# Substitutions in a minibinder against phosphopantetheine adenylyltransferase

The target was phosphopantetheine adenylyltransferase from Euryarchaeota.

Target sequence: MKVIASGTFDRLHEGHKHFLMSAFNLGHVYIGLTSDTMIKNKEYSDSIQNYEDRKDKLIQYLSSENKNIGDDYQIIKIDDRLGFAVESMDADAIVVTSDNIMAAEEINDARAEYGLYPLNIIKVELILKDNKKISSTDLRREEKD

Starting binder sequence: MEEIIEKIVEKLKKEKPNVQLFSPSRSPSTGEINLPAILVNKGNITHPFGVGGPMIDISGMSEEEFKEKLRELLSYYSKEQLEKVLNILEEILQ

Folding the sequences together gives this model.
Amino acid sequence: MKVIASGTFDRLHEGHKHFLMSAFNLGHVYIGLTSDTMIKNKEYSDSIQNYEDRKDKLIQYLSSENKNIGDDYQIIKIDDRLGFAVESMDADAIVVTSDNIMAAEEINDARAEYGLYPLNIIKVELILKDNKKISSTDLRREEKD
Amino acid sequence: MEEIIEKIVEKLKKEKPNVQLFSPSRSPSTGEINLPAILVNKGNITHPFGVGGPMIDISGMSEEEFKEKLRELLSYYSKEQLEKVLNILEEILQ
């Protein structure tokens, strides 16, 4: 399954990490990374890292989670909110949160104008900002390692 | 906590064809165990909970085997996390 996950990914935090890892549960990820041009329309854009810095840190993080560019994912530079997702012939799904689910609906409306099937919507819930301690099952698993 | 797990199990047993389960995994960067992924499909929207490893084949499971697997995976979740899962399921399922 091929999944689109787009964002600015400035200063990666646990929400970004959960968002990206949820996409990898489903297969190969097309990461739409916003260009510096696209960011200029946002508040506080002066404090946002440039595209190459965001890309480098994204690659570094994903490598630390054993996700390899070219194999597990690709990065696609996007200049607008709809970007690659509108015209993709081989993507199956798009990852969103409650904050941007309407963007996925706009993409699917635009895809219909191209005669394309809608992407399945993967709505990530940020319930798992958590902590460390997990059940006694974890302890048994560690003992086997 | 067990009461919350059983409420989730009862909601998901009715949705077995729309559920995907994943084995627990460890984050390579932190060494911590990730919460096992449970994905619930409703219409054209998929609602993932957790981040998992390999997918578990549930197609051949009996109802009782499916419920036991759910209990096992949900035991990785804290009470607070289970409450959030249940609230979301109550909103998306009837």

Binding was never measured; every structure and outcome here came from a prediction model.

## The pairing strand and its surroundings

The first step put alanine in place of the binder's Leu35, a loop residue resting on target Leu128, and threonine in place of Ile45, a strand residue against target Ile121. Predicted binding was far weaker, with no reliable placement of the binder. Both substitutions removed hydrophobic surface, and either could have been responsible.

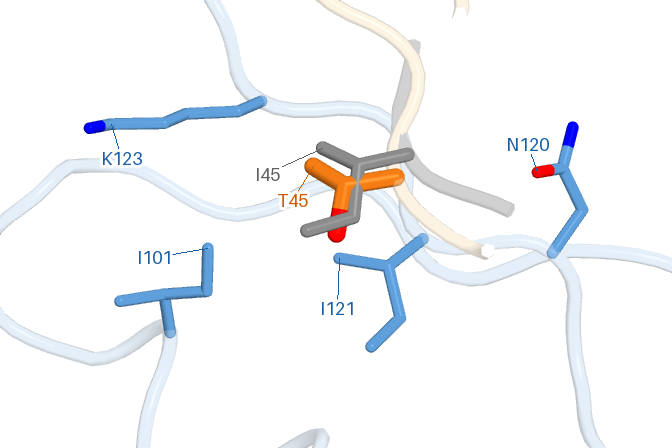
Threonine in place of Ile45 near target Ile101 and Ile121, with the old side chain gray, the new one orange and target residues blue. Throughout, dashed lines are the polar contacts of just the one model drawn; a bond that most other predictions lack is treated as absent in the text.

Step 2 tried aspartate in place of both Pro24 and Ile33, with isoleucine in place of Gln81. Pro24 had no regular partner, Ile33 lay against target Arg141, and the helical Gln81 met target Leu128. The calculation strongly disfavored the set. The complex was too uncertain to show whether an aspartate could pair with that arginine.

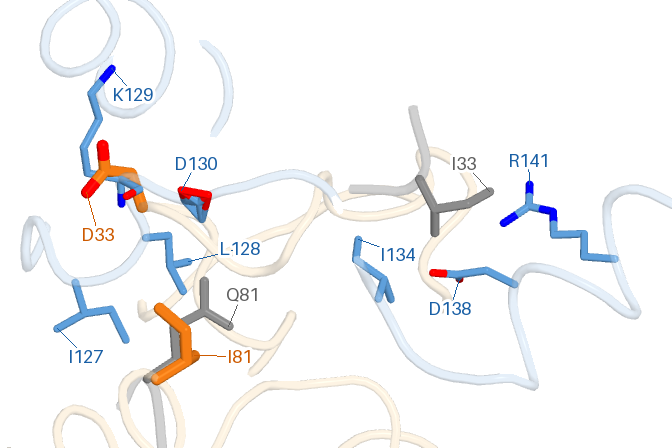
Isoleucine in place of Gln81 and aspartate in place of Ile33, overlaid on the parent's pose with target Leu128 and Arg141.

Next came phenylalanine in place of Leu39, which touched target Leu26, and valine in place of Thr46. That threonine paired its backbone with target Ile121 and Lys123, leaned on Ile122 and hydrogen-bonded to Asn120. The variant was far inferior by the score and lacked a dependable binding mode. The missing hydroxyl or the bulkier ring may have been the cause.

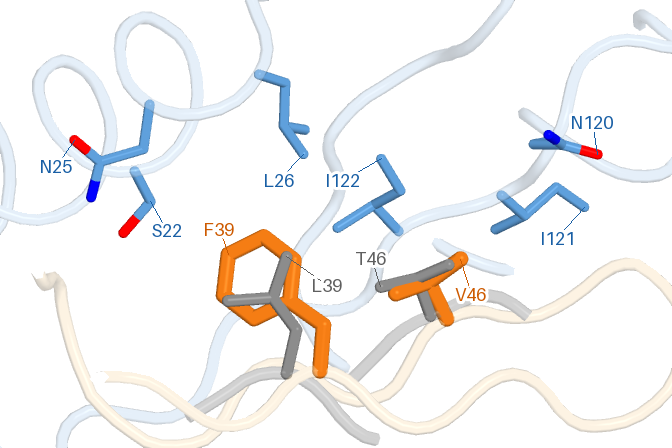
Valine in place of Thr46 and phenylalanine in place of Leu39, with target Leu26, Asn120 and Ile122.

Step 4 combined glutamine in place of Arg26, which formed a salt bridge with target Asp145, and alanine in place of Ile45, the partner of target Ile121. Predicted binding was much weaker, and the docking was uncertain. Both smaller residues at position 45 had now fared poorly, suggesting a need for hydrophobic bulk, though neither was tested alone.

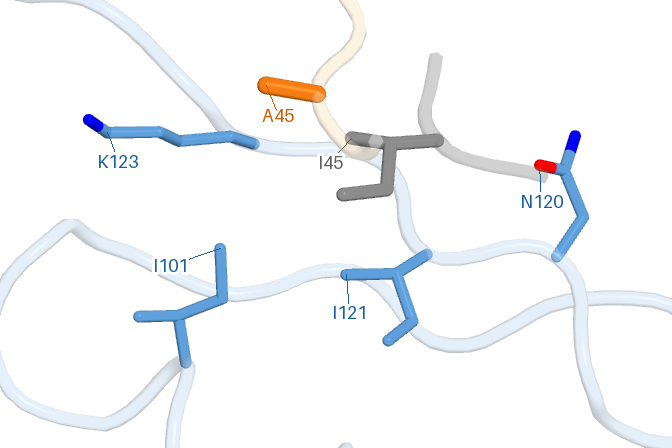
Alanine in place of Ile45, beside target Ile101 and Ile121.

Step 5 introduced serine in place of Phe22, histidine in place of Gly50 and valine in place of Lys84. Phe22 had grazed target Asn25, Gly50 had skimmed target His18, Ser22 and Asn25, and Lys84 had rested on target Ile127. This was heavily disfavored, and the starting design remained the parent. No credible complex emerged; crowding at the loop glycine was one possible reason.

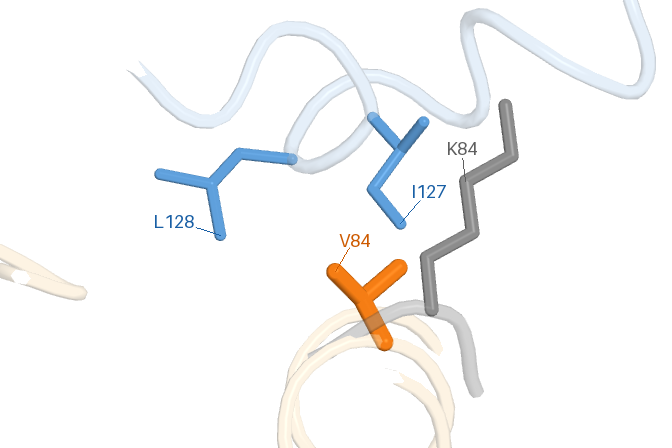
Valine in place of Lys84, near target Ile127 and Leu128.

## The target helices around Met21 and Glu65

Step 6 placed methionine in place of Gln20, serine in place of Thr30 and arginine in place of Asn34, none of which had consistently touched the target. Predicted binding was stronger, and all three passed into the new parent.

Arg34 lay against target Met21 and formed a salt bridge with target Glu65, a natural fit for a long aliphatic stem with a positive tip. Met20 only brushed target Leu26, and Ser30 found no lasting partner. Elsewhere, binder Ser29 gained a backbone hydrogen bond to target Glu65 and Val51 reached target His18, while Gly52 lost its bond to target Asn25. Arginine looked the likeliest contributor, although this step did not isolate it.

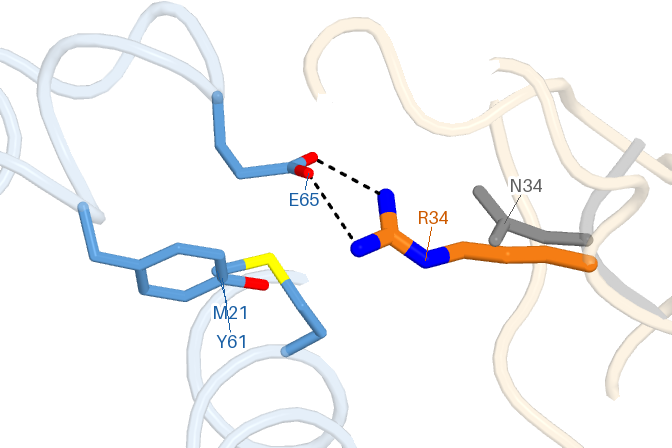
Arginine in place of Asn34, with target Met21, Tyr61 and Glu65.

In step 7, arginine in place of Glu32, which had no stable contact, accompanied leucine in place of Arg34, the link to target Met21 and Glu65. The result was far inferior by the score, with no trustworthy pose. Leucine could not keep the salt bridge, and a positive charge two positions away apparently did not compensate.

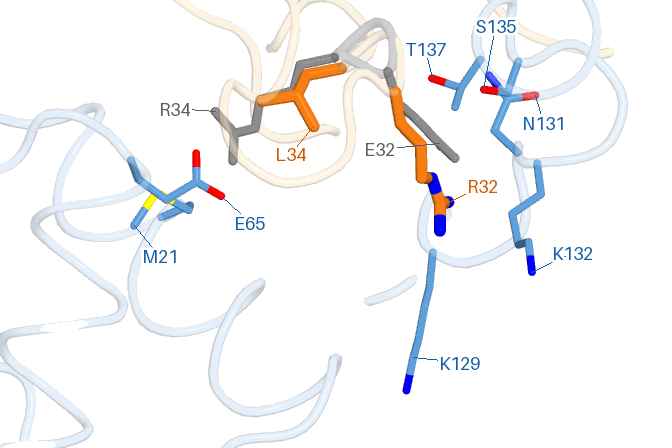
Arginine in place of Glu32 and leucine in place of Arg34, with target Met21, Glu65 and Lys132.

Step 8 used leucine in place of both Ser29 and Ala37. The loop serine had touched target Ser64 and hydrogen-bonded to Glu65, while the alanine just reached target Asn25. The calculation strongly disfavored the pair and could not settle the binder on the target. A lost polar contact or added bulk might have explained it.

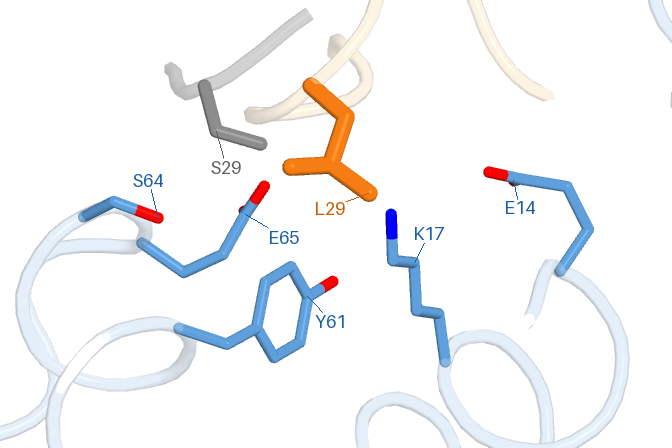
Leucine in place of Ser29, overlaid on the parent's pose near target Ser64 and Glu65.

## The binder's sheet and adjoining loops

Step 9 tested only tryptophan in place of His47, a strand residue hydrogen-bonded to target Glu125. Predicted binding became far weaker, and the pose was unreliable. The larger indole probably could not reproduce histidine's fit or bonding geometry.

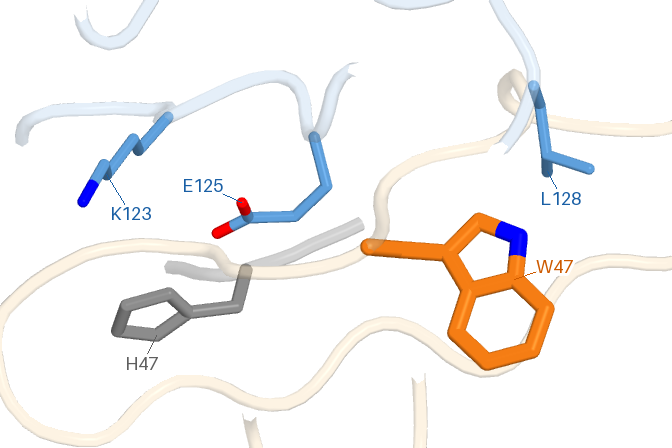
Tryptophan in place of His47, overlaid on the parent's pose near target Lys123, Glu125 and Leu128.

Step 10 brought leucine in place of Phe22, by then packed against target Asn25, and lysine in place of Arg71, a helix residue without a regular target contact. The variant was superior by the score and became the parent. Leu22 only grazed target Asn25, but binder Gly52 regained its backbone bond to that residue. Binder Pro48 gained backbone pairing with target Glu125, and Tyr77 met target Ile127. A smaller residue at 22 may have let the binder settle differently, though the two substitutions were not separated.

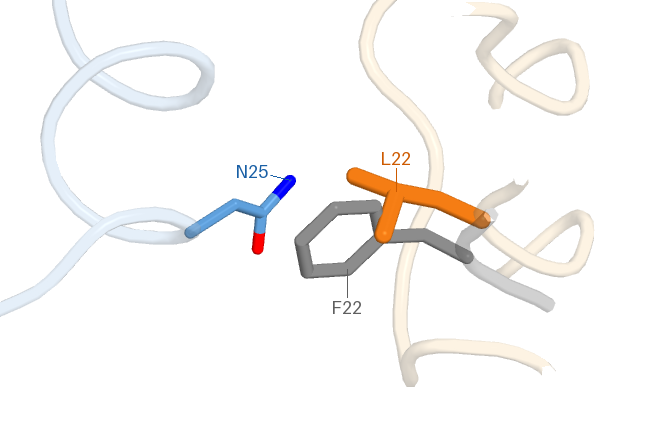
Leucine in place of Phe22, beside target Asn25.

Step 11 made a single substitution, glutamine in place of Arg34, which still engaged target Met21 and Glu65. It was strongly disfavored and left no convincing complex. Since glutamine is polar but shorter and neutral, this pointed to arginine's charge, reach or both.

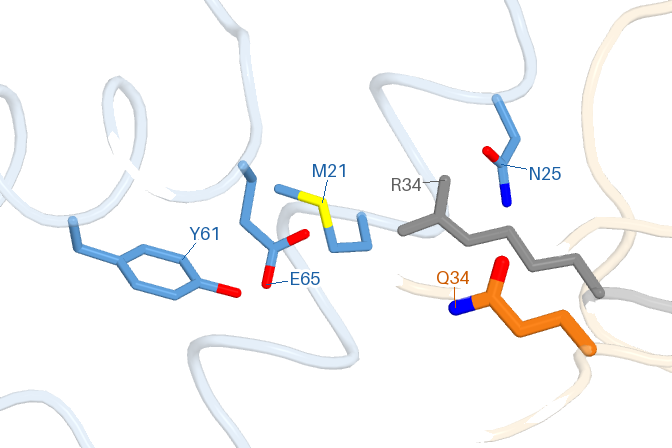
Glutamine in place of Arg34, with target Met21, Tyr61 and Glu65.

Step 12 combined asparagine in place of Pro28, isoleucine in place of Arg34 and tyrosine in place of Val51. On the target, the proline had touched Glu65 and Asn66, the arginine Met21 and Glu65, and the valine His18 and Met21, with a backbone bond to Asn25. Predicted binding was far weaker, and the new contacts could not be assigned. Given step 11, losing arginine may have been enough.

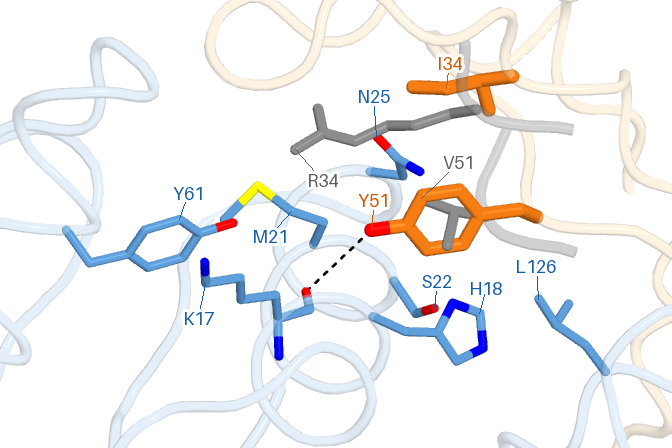
Tyrosine in place of Val51 and isoleucine in place of Arg34, near target His18, Met21 and Asn25.

Step 13 put methionine in place of Pro48, which lay along target Ile122, Lys123 and Val124 and paired with the backbone of Glu125. Predicted binding was far stronger, and this became the parent.

Met48 made backbone hydrogen bonds with both target Lys123 and Glu125, while its side chain reached target Ser22, Leu26 and Ile122. Proline lacks an amide hydrogen, so the substitution plausibly improved strand pairing while filling space between the target's helix and strand. Binder Gly50 also gained a backbone bond to target His18. The improvement came despite the loss of hydrogen bonds from binder Asn44 to target Leu119 and Ile121, and from Thr46 to target Asn120.

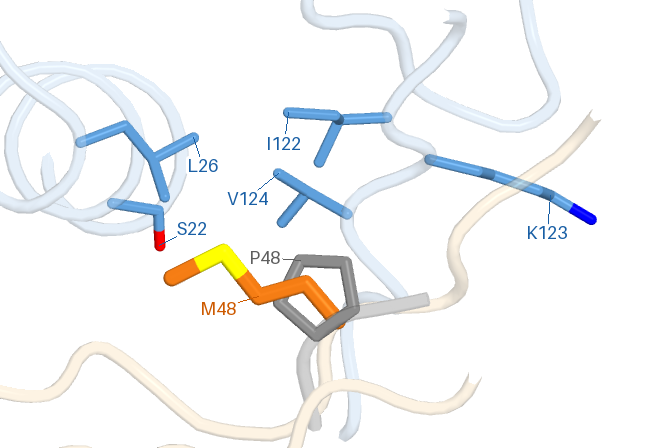
Methionine in place of Pro48, among target Ser22, Leu26, Ile122, Lys123 and Val124.

Step 14 paired glutamate in place of Arg34 with serine in place of Val51. The arginine had by now added a hydrogen bond to target Tyr61 to its Met21 and Glu65 contacts, and the valine still covered target His18 and Met21. The variant was inferior by the score.

Glu34 made no consistent contact, as might be expected of an acid near target Glu65. Ser51 kept only the backbone bond to target Asn25, and Gly50 lost its bond to target His18. Unlike earlier replacements of Arg34, this one retained a defined pose, perhaps because Met48 now helped anchor it.

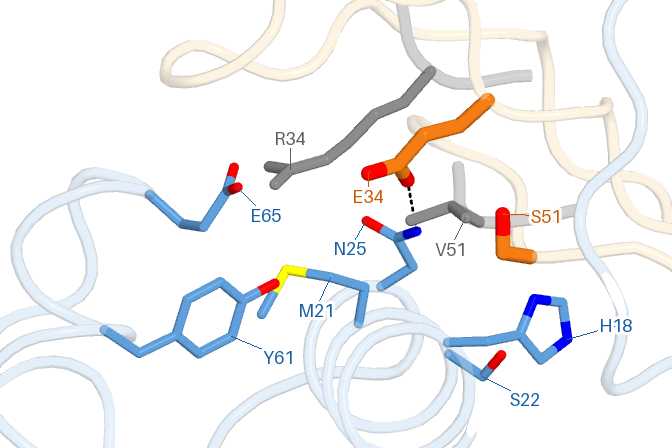
Serine in place of Val51 and glutamate in place of Arg34, with target His18, Met21, Tyr61 and Glu65.

## The flanks at target Ser64 and Ile127

Step 15 introduced lysine in place of Ser29, which touched target Ser64 and hydrogen-bonded to Glu65, and methionine in place of both Leu35 and Val85, each in slight contact with target Ile127. Predicted binding was weaker. Lys29 stayed against target Ser64 but formed neither a hydrogen bond nor a salt bridge with Glu65, suggesting that a short hydroxyl suited the site better. The methionines added no packing, and binder Gly50 again lost its bond to target His18.

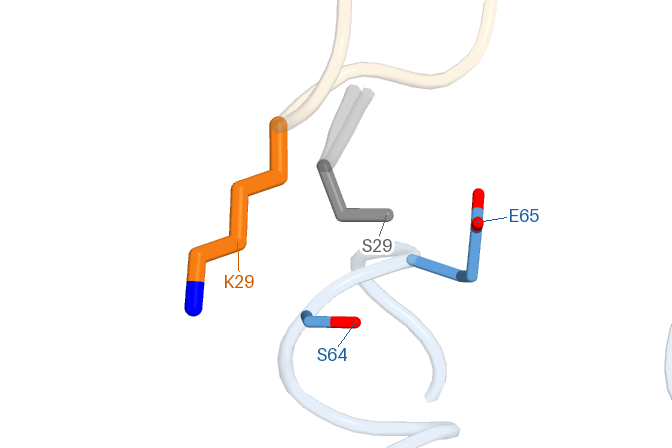
Lysine in place of Ser29, beside target Ser64 and Glu65.

Step 16 tried alanine in place of Ser27, methionine in place of Gly53 and leucine in place of Lys84. Ser27 had hydrogen-bonded to target Glu65, and Gly53 had brushed target Asn25. Lys84 had lain against target Ile127 and Asn131 while bonding to the Leu128 backbone. The calculation strongly disfavored the combination.

Met53 packed against target Asn25, and binder Leu35, Phe49 and Val85 joined Leu84 around target Ile127. However, binder positions 27, 29, 50 and 84 lost their hydrogen bonds, and Met48 left target Leu26. The extra packing apparently could not repay those losses.

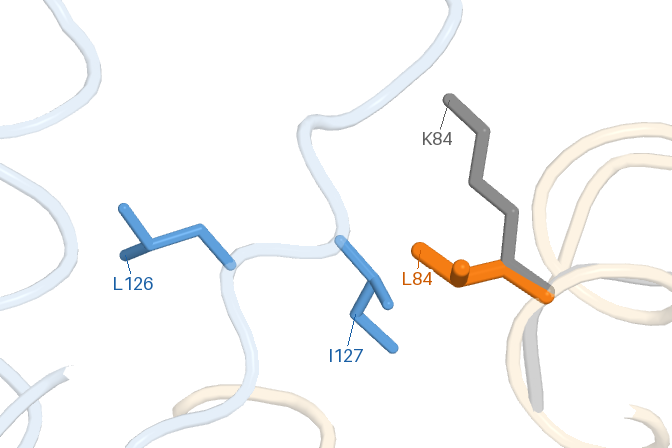
Leucine in place of Lys84 near target Leu126 and Ile127, with the parent overlaid on the new pose.

## The whole interface

The best design came from step 13 and was far superior to the start by the score, with a confidently predicted interface. It carried Met20, Leu22, Ser30, Arg34, Met48 and Lys71.

Final binder sequence: MEEIIEKIVEKLKKEKPNVMLLSPSRSPSSGEIRLPAILVNKGNITHMFGVGGPMIDISGMSEEEFKEKLKELLSYYSKEQLEKVLNILEEILQ

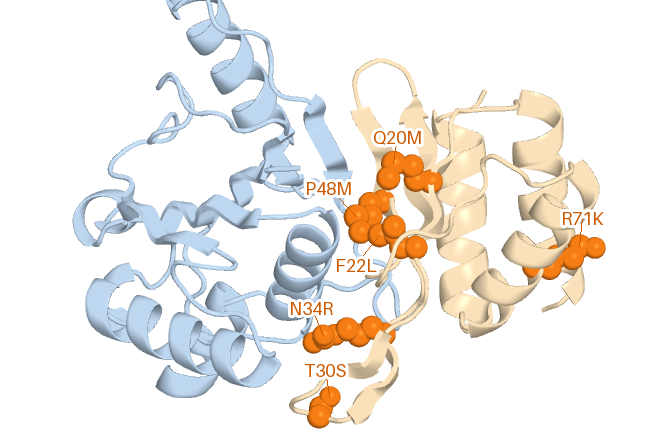
The final complex, with the target pale blue, the binder pale orange and side chains that differ from the start as orange spheres.

The predictions favored a binder strand paired with target residues 121 to 125. At binder position 48, they preferred a residue offering both a backbone amide hydrogen and a flexible hydrophobic side chain over proline. Histidine was preferred to tryptophan at 47, and combined substitutions suggested keeping hydrophobic bulk at 45 and threonine at 46.

Against the target helices, the calculation favored a long, positive side chain at binder position 34, spanning target Met21, Tyr61 and Glu65. With less certainty, it favored small hydrogen-bonding residues at binder positions 27 and 29, glycine at 50, a compact hydrophobe at 51 and lysine at 84. The changes to avoid, by these predictions, were neutralizing or reversing the charge at 34 and trading the surrounding hydrogen bonds for hydrophobic bulk.